User: The target is a DUF4177 domain-containing protein from Acidobacteriota, or possibly one domain of it. Where does a nanobody sit on it?

Target sequence: MQFEYLVCQTQYSRVTFANGEWQGSVPLNAGDSQAALDSCPQVWDYLNQAGRAGWQLITAAHATITNEGQTSQVSYQLFLRRERMSDTSF

Starting nanobody: QVQLQESGGGLVQPGGSLRLSCAASGSVFSIFGSGWYRQPPGKQREWVATIPSTGKTYYADSVKGRFAISRDNAKNTVYLQMNDLKPEDTAVYYCNATIIPGGSWGQGTQVTVSS

The two are predicted to dock like this:
């Protein structure tokens, strides 16, 4: 039995990165960082949609993000997994 | 999995209008944002417009006031209304859907603005 993993970063109540990929539908380089953040899914919406695709939340870990000398206090890593088809040949 | 199919591209004169459509099929309930990108000849793909599931719309500066993105949830279709088209709008237009994880892309539709 094998698992695959999805590791998300959050800022406030929004999922910003998943496995290193930006999750906002407005790109980071659009010149409006607040719009980019606002276009990220809410954590509960993200988890519910991930659950429909078979992802299970394993744990969350508090993360500290430094933003140009400022520390953000509202950030988490979310660790999800789902079972994939066994590739054990036998 | 989500499949996206664009349509509505074509040849149009400067100042003209086109409406692009992006029909989604498959696991459409997993989409939490949709948008349009374009790739002009010899250039990198660039963002055009976005409509997240909240319905608030966002546009690149180069298309503001000329383009309008909208969504019909009953048809699982996203539209891009393009008005006052200019030669620099010539590109292959791609629909994108944000899903978990990553995204899904259409095959693209050619828009050519030329006299």
């Amino acid at each position: 039995m094998q698992f695959e993993y999805l590791v998300c970063q959050t800022q406030y109540s929004r999922v910003t990165f998943a496995n290193g990929e930006w999750q906002g539908s407005v790109p980071l380089n659009a010149g409006d960082s607040q719009a980019a953040l606002d276009s990220c899914p809410q954590v509960w919406d993200y988890l519910n949609q991930a659950g429909r695709a078979g992802w299970q939340l394993i744990t969350a870990a508090h993360a500290t993000i430094t933003n140009e000398g400022q520390t953000s206090q509202v950030s988490y890593q979310l660790f999800l997994r789902r079972e994939r088809m066994s590739d054990t040949s036998f | 999995q989500v499949q996206l199919q664009e349509s509505g591209g074509g040849l149009v004169q400067p100042g003209g209008s086109l409406r692009l459509s992006c029909a989604a099929s498959g696991s459409v309930f997993s989409i939490f944002g949709s948008g349009w990108y374009r790739q002009p000849p010899g250039k990198q793909r660039e963002w055009v417009a976005t409509i997240p599931s909240t319905g608030k719309t966002y546009y690149a500066d180069s298309v503001k006031g000329r383009f309008a993105i909208s969504r019909d949830n009953a048809k699982n279709t996203v539209y891009l209304q393009m008005n006052d088209l200019k030669p620099e709008d010539t590109a292959v237009y791609y629909c994108n859907a944000t899903i978990i994880p990553g995204g899904s892309w259409g095959q693209g539709t050619q828009v050519t603005v030329s006299s």

Advisor: The site spans the target's loop around Q23 to P27 and helical residues including A35, S39, Y46, Q49 and A50. All structures and outcomes here are computed, not measured. Numbering is sequential along each chain, with no antibody scheme.

User: What does I31->H in the binder's CDR1 do?

Advisor: The variant is predicted to bind much more weakly. I31 only grazes target Q49, yet with histidine the binder has no reliable placement. So light a contact doesn't explain the loss.

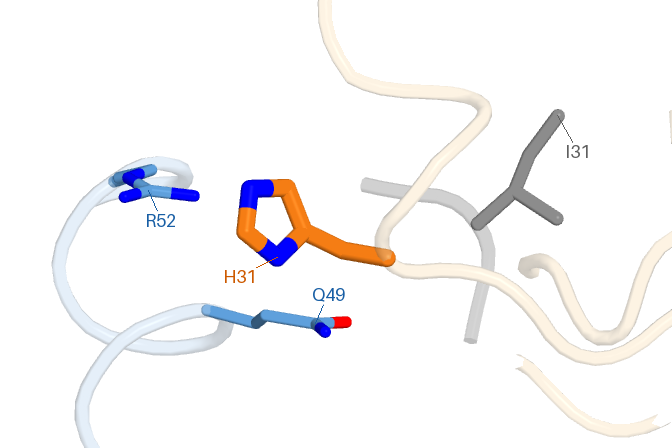
I31->H laid onto the earlier pose near target Q49 and R52, with the old side chain gray, the new one orange and target residues blue. The close-ups each come from a single predicted structure, whose polar contacts are dashed; the discussion ignores those that don't recur across predictions.

User: And S30->A next door?

Advisor: That mutation is predicted to be harmless, with no gain. Serine and alanine both just brush target Q49, so the hydroxyl seems dispensable.

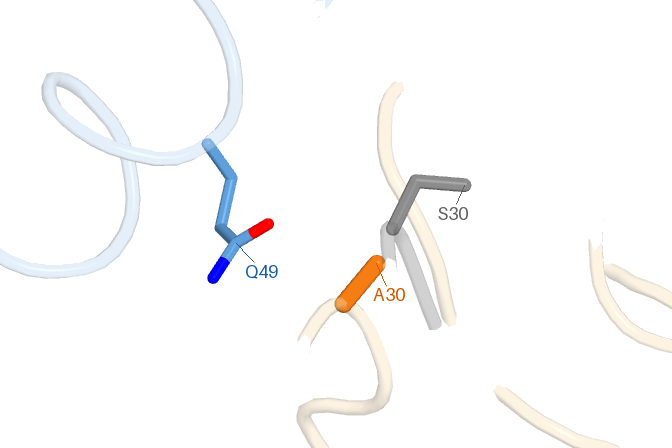
S30->A beside target Q49.

User: What about Y58->G in CDR2?

Advisor: It is expected to reduce affinity. The tyrosine lies against target V26 and A35, while the glycine variant has no dependable pose. Removing the ring probably leaves these nonpolar side chains uncovered.

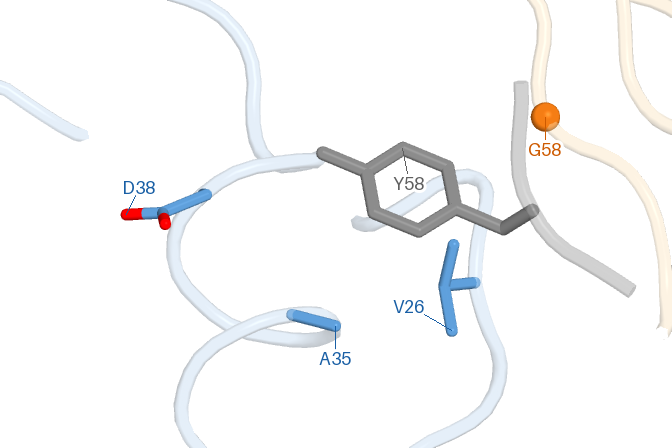
Y58->G with target V26, A35 and D38.

User: How does P52->G, also in CDR2, compare?

Advisor: Predicted binding is about the same. Proline rests on target S39 and glycine makes no lasting contact, which suggests that proline's contact contributes little.

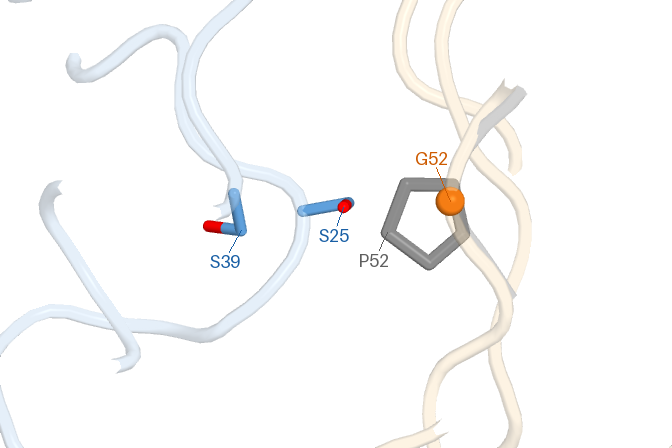
P52->G near target S25 and S39.

User: What happens with F32->L in CDR1?

Advisor: The calculation disfavors it. F32 nestles against target P41, Y46 and Q49, and with leucine the binding pose becomes uncertain. Leucine is also hydrophobic, but may lack the broad, flat face that suits proline and tyrosine rings.

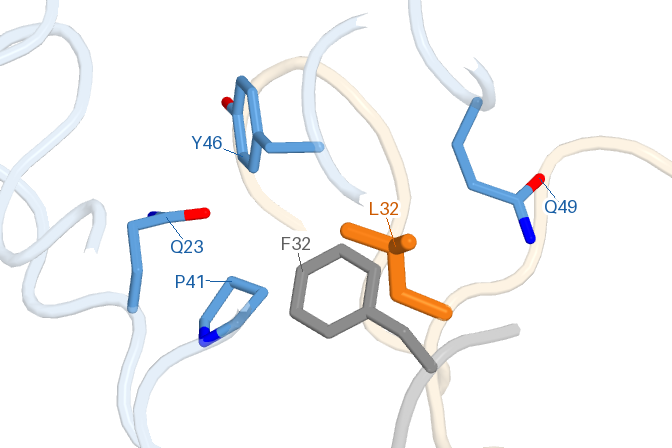
F32->L among target Q23, P41, Y46 and Q49.

User: And I100->R in CDR3?

Advisor: This variant is predicted to bind worse. Isoleucine sits against target Y46, Q49 and A50, whereas arginine yields no trustworthy pose. A long, charged side chain is probably a poor match for this uncharged patch.

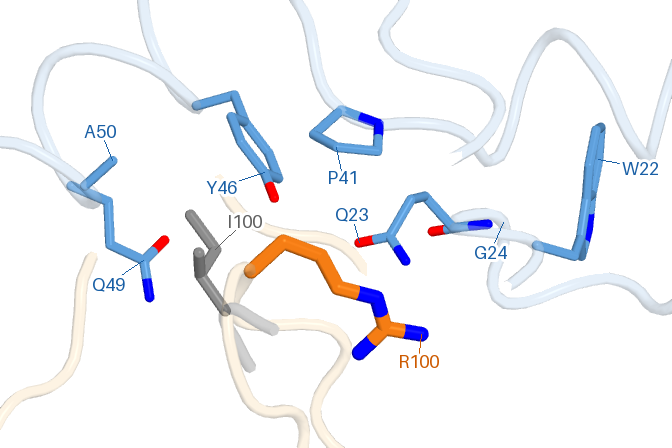
I100->R with target residues including Y46, Q49 and A50.

User: How does T50->Y in CDR2 fare?

Advisor: It is predicted to be very harmful. T50 hydrogen-bonds to the backbone of target S25 and fits against S25 and V26. The tyrosine variant finds no clear pose, perhaps because its ring is too large and its hydroxyl too distant to replace threonine's.

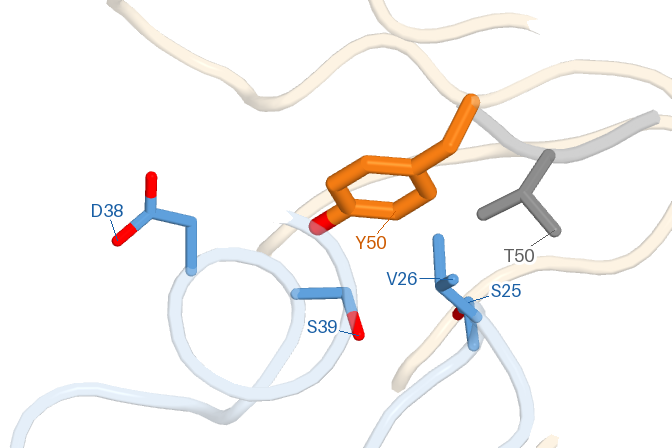
T50->Y with target S25, V26, D38 and S39.

User: What about P101->G in CDR3?

Advisor: The variant is predicted to bind more tightly and becomes the running best. Proline only skims target L6, but G101 makes backbone hydrogen bonds to target Q23 and Y46. Proline lacks an amide hydrogen and restricts the chain, so removing it plausibly frees the backbone to bond.

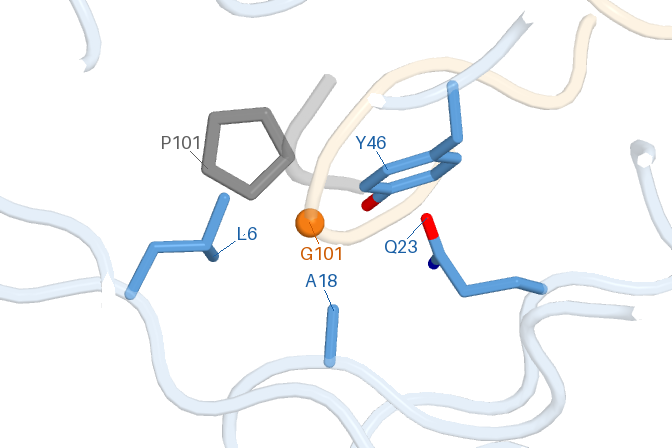
P101->G with target L6, A18, Q23 and Y46.

User: With G101 in place, what does G33->Y in CDR1 do?

Advisor: It is expected to reduce affinity sharply. Tyrosine presses on target S25, which glycine scarcely reaches, but binder P52 loses target S39 and binder G101 loses its bond to target Q23. The added bulk seems to push the binder out of position.

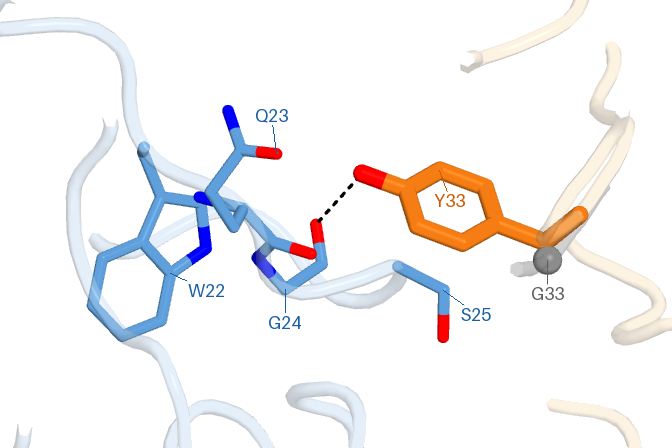
G33->Y beside target W22, Q23, G24 and S25.

User: And I100->V?

Advisor: Affinity is expected to stay about level, so I100 remains. Valine meets target Y46, Q49 and A50 just as isoleucine does. Unlike arginine, it is compact and nonpolar, which may be what matters.

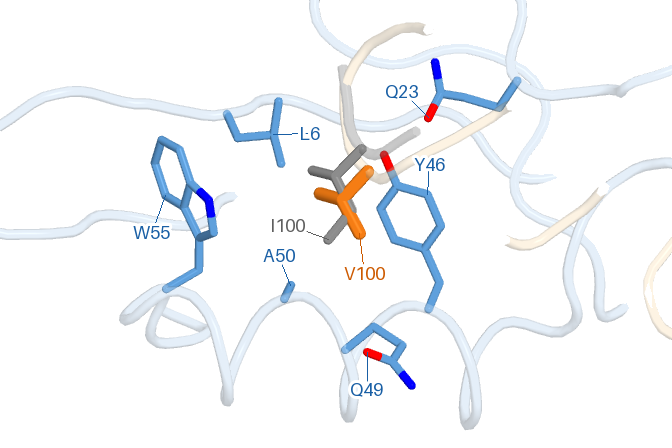
I100->V with target residues including Y46, Q49 and A50.

User: What comes of T98->D in CDR3?

Advisor: The calculation strongly disfavors it. Threonine leans on target Q23, while aspartate lies against target S25 instead, and binder G101 loses its bonds to target Q23 and Y46. A partly buried negative charge may unsettle CDR3.

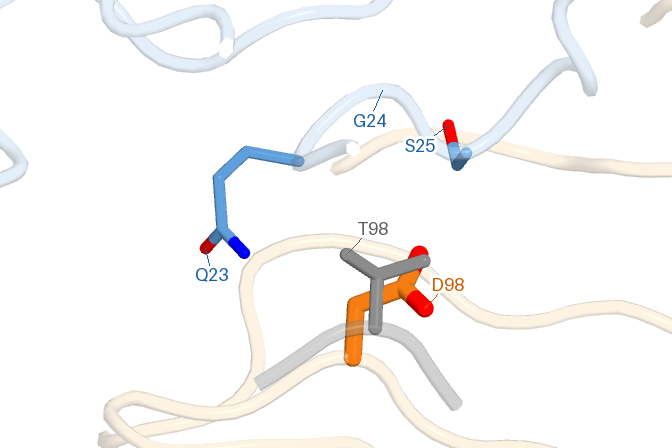
T98->D next to target Q23, G24 and S25.

User: How about T50->L?

Advisor: Much weaker binding is predicted. Leucine cannot supply threonine's side-chain hydrogen bond to the backbone of target S25, and no reliable pose emerges. Together with tyrosine, this suggests the position needs a small, polar side chain.

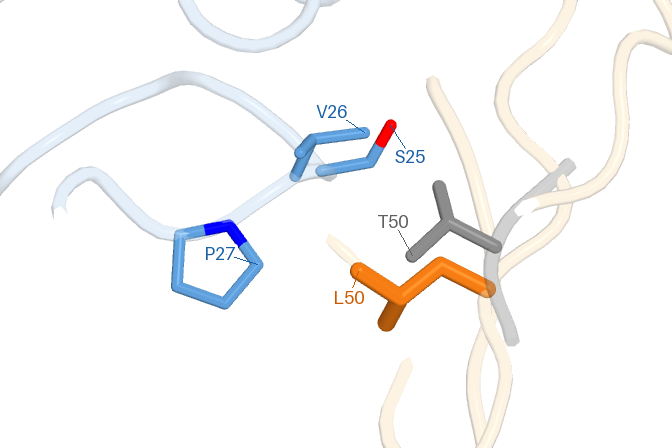
T50->L with target S25, V26 and P27.

User: What does S34->T in CDR1 do?

Advisor: It is predicted to be helpful, and this variant is the new running best. Serine has no consistent target contact, and threonine only grazes target S25. That hardly explains the gain, though the extra methyl might steady the binder itself.

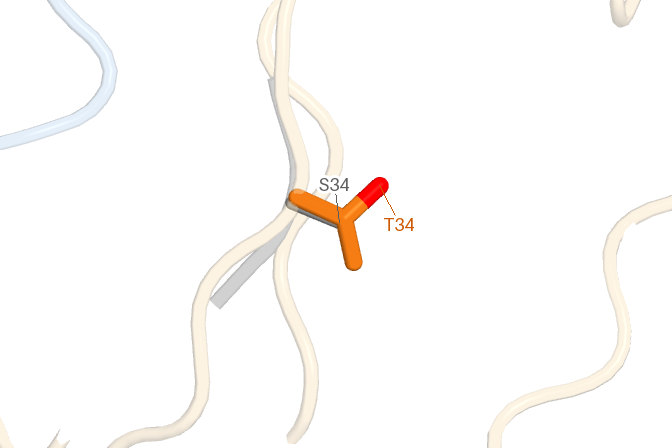
S34->T, with no target residue close enough to be drawn.

User: And I100->V with T34 present?

Advisor: The calculation has no real preference, so isoleucine stays. Here I100 also reaches target L6. Valine gives that up but keeps target Y46, Q49 and A50, while binder F32 picks up target D45.

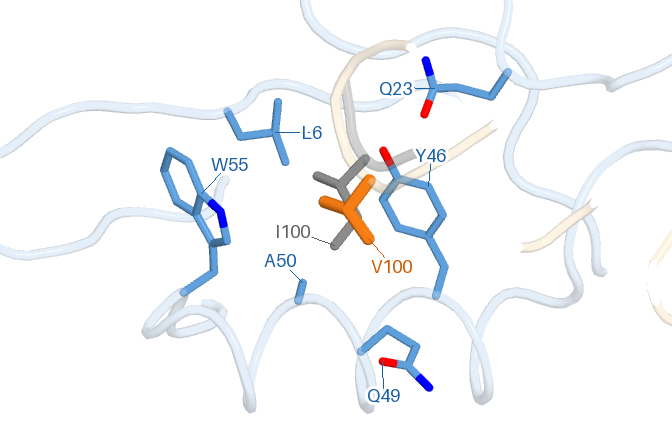
I100->V with target residues including L6, Y46, Q49 and A50.

User: What about P52->L?

Advisor: This variant is predicted to bind better and takes over as the running best. Leucine rests on target S39, as proline does, and binder T98 gains a hydrogen bond to target S25. Since glycine makes no difference, the benefit probably comes from leucine's larger side chain, perhaps through a shift in fit, and not simply from removing proline.

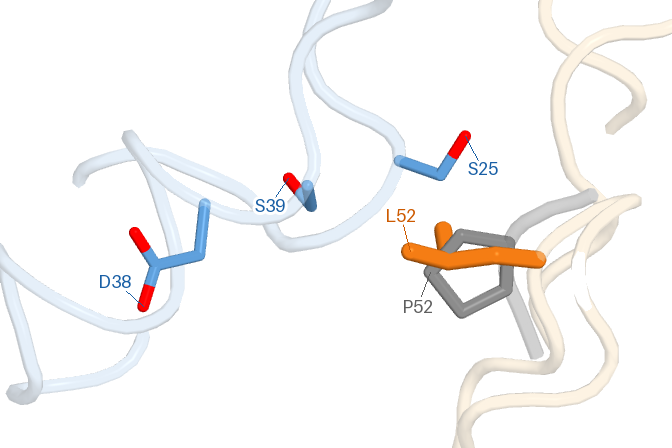
P52->L near target S25, D38 and S39.

User: How does I100->V fare alongside L52?

Advisor: Once more it is predicted to be harmless, without benefit, and isoleucine is kept. Both residues cover target Y46, Q49 and A50, so isoleucine's extra carbon appears optional.

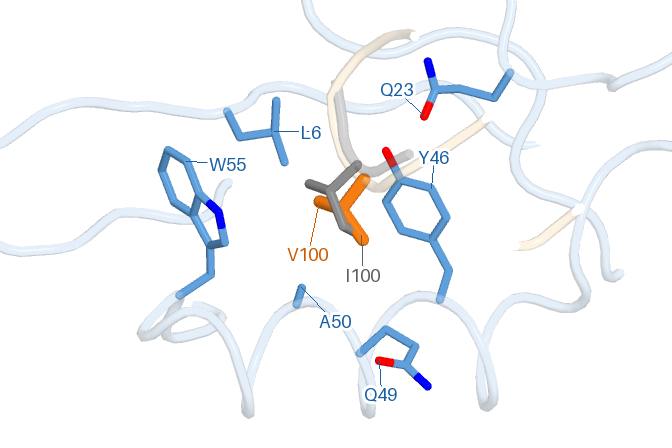
I100->V among target L6, Q23, Y46, Q49, A50 and W55.

User: And G101->M?

Advisor: Little change in affinity is expected, so glycine stays. Methionine keeps the backbone bonds to target Q23 and Y46 and adds contact with target L6 and W55. Binder F32 gains target D45, while binder T98 loses target Q23. This suggests the earlier gain comes from removing proline, with no special need for glycine.

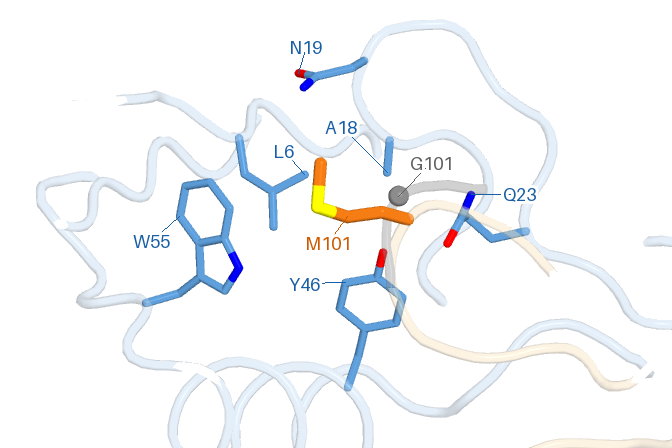
G101->M with target residues including L6, Q23, Y46 and W55.

User: What does Y58->F do?

Advisor: It is predicted to bind about as well as the running best, which keeps its tyrosine. Phenylalanine still covers target V26 and A35 and also meets target D38 and S39. Given the loss with glycine, the ring seems to matter and the hydroxyl does not.

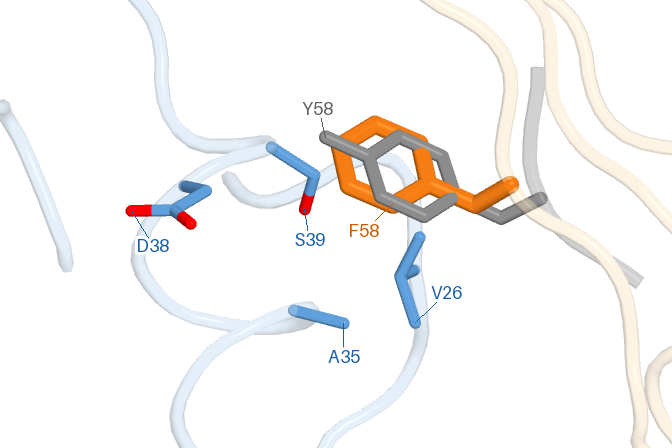
Y58->F with target V26, A35, D38 and S39.

User: Which design is best overall?

Advisor: The one carrying P101->G, S34->T and P52->L. It is predicted to bind far more tightly than the starting nanobody, and its modelled interface is confident.

Final sequence: QVQLQESGGGLVQPGGSLRLSCAASGSVFSIFGTGWYRQPPGKQREWVATILSTGKTYYADSVKGRFAISRDNAKNTVYLQMNDLKPEDTAVYYCNATIIGGGSWGQGTQVTVSS

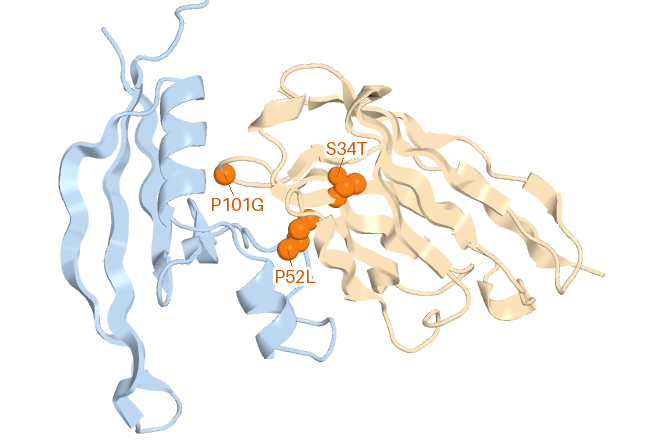
The final complex, with the target pale blue, the binder pale orange and the side chains that differ from the start as orange spheres.

User: What does this target want from a binder?

Advisor: Along the target's loop, the predictions favor threonine at binder position 50, bonded to the backbone of target S25, and at binder position 98, against target Q23 and S25. Binder framework residues Y37 and W47 also meet this loop, though neither is varied.

Toward the helices, they favor an aromatic ring at binder 58 over target V26 and A35, phenylalanine at binder 32 against target P41, Y46 and Q49, and isoleucine or valine at binder 100 against target Y46, Q49 and A50. Leucine suits binder 52, beside target S39. Binder 101 needs a backbone able to bond to target Q23 and Y46, as with glycine or methionine. Threonine is preferred at binder 34, for unclear reasons.

On the binder, the predictions argue against bulk at 33 or 50, aspartate at 98, arginine at 100, proline at 101, histidine at 31, and losing the ring at 32 or 58. Extra contact alone does not ensure better predicted binding, especially when it costs hydrogen bonds elsewhere.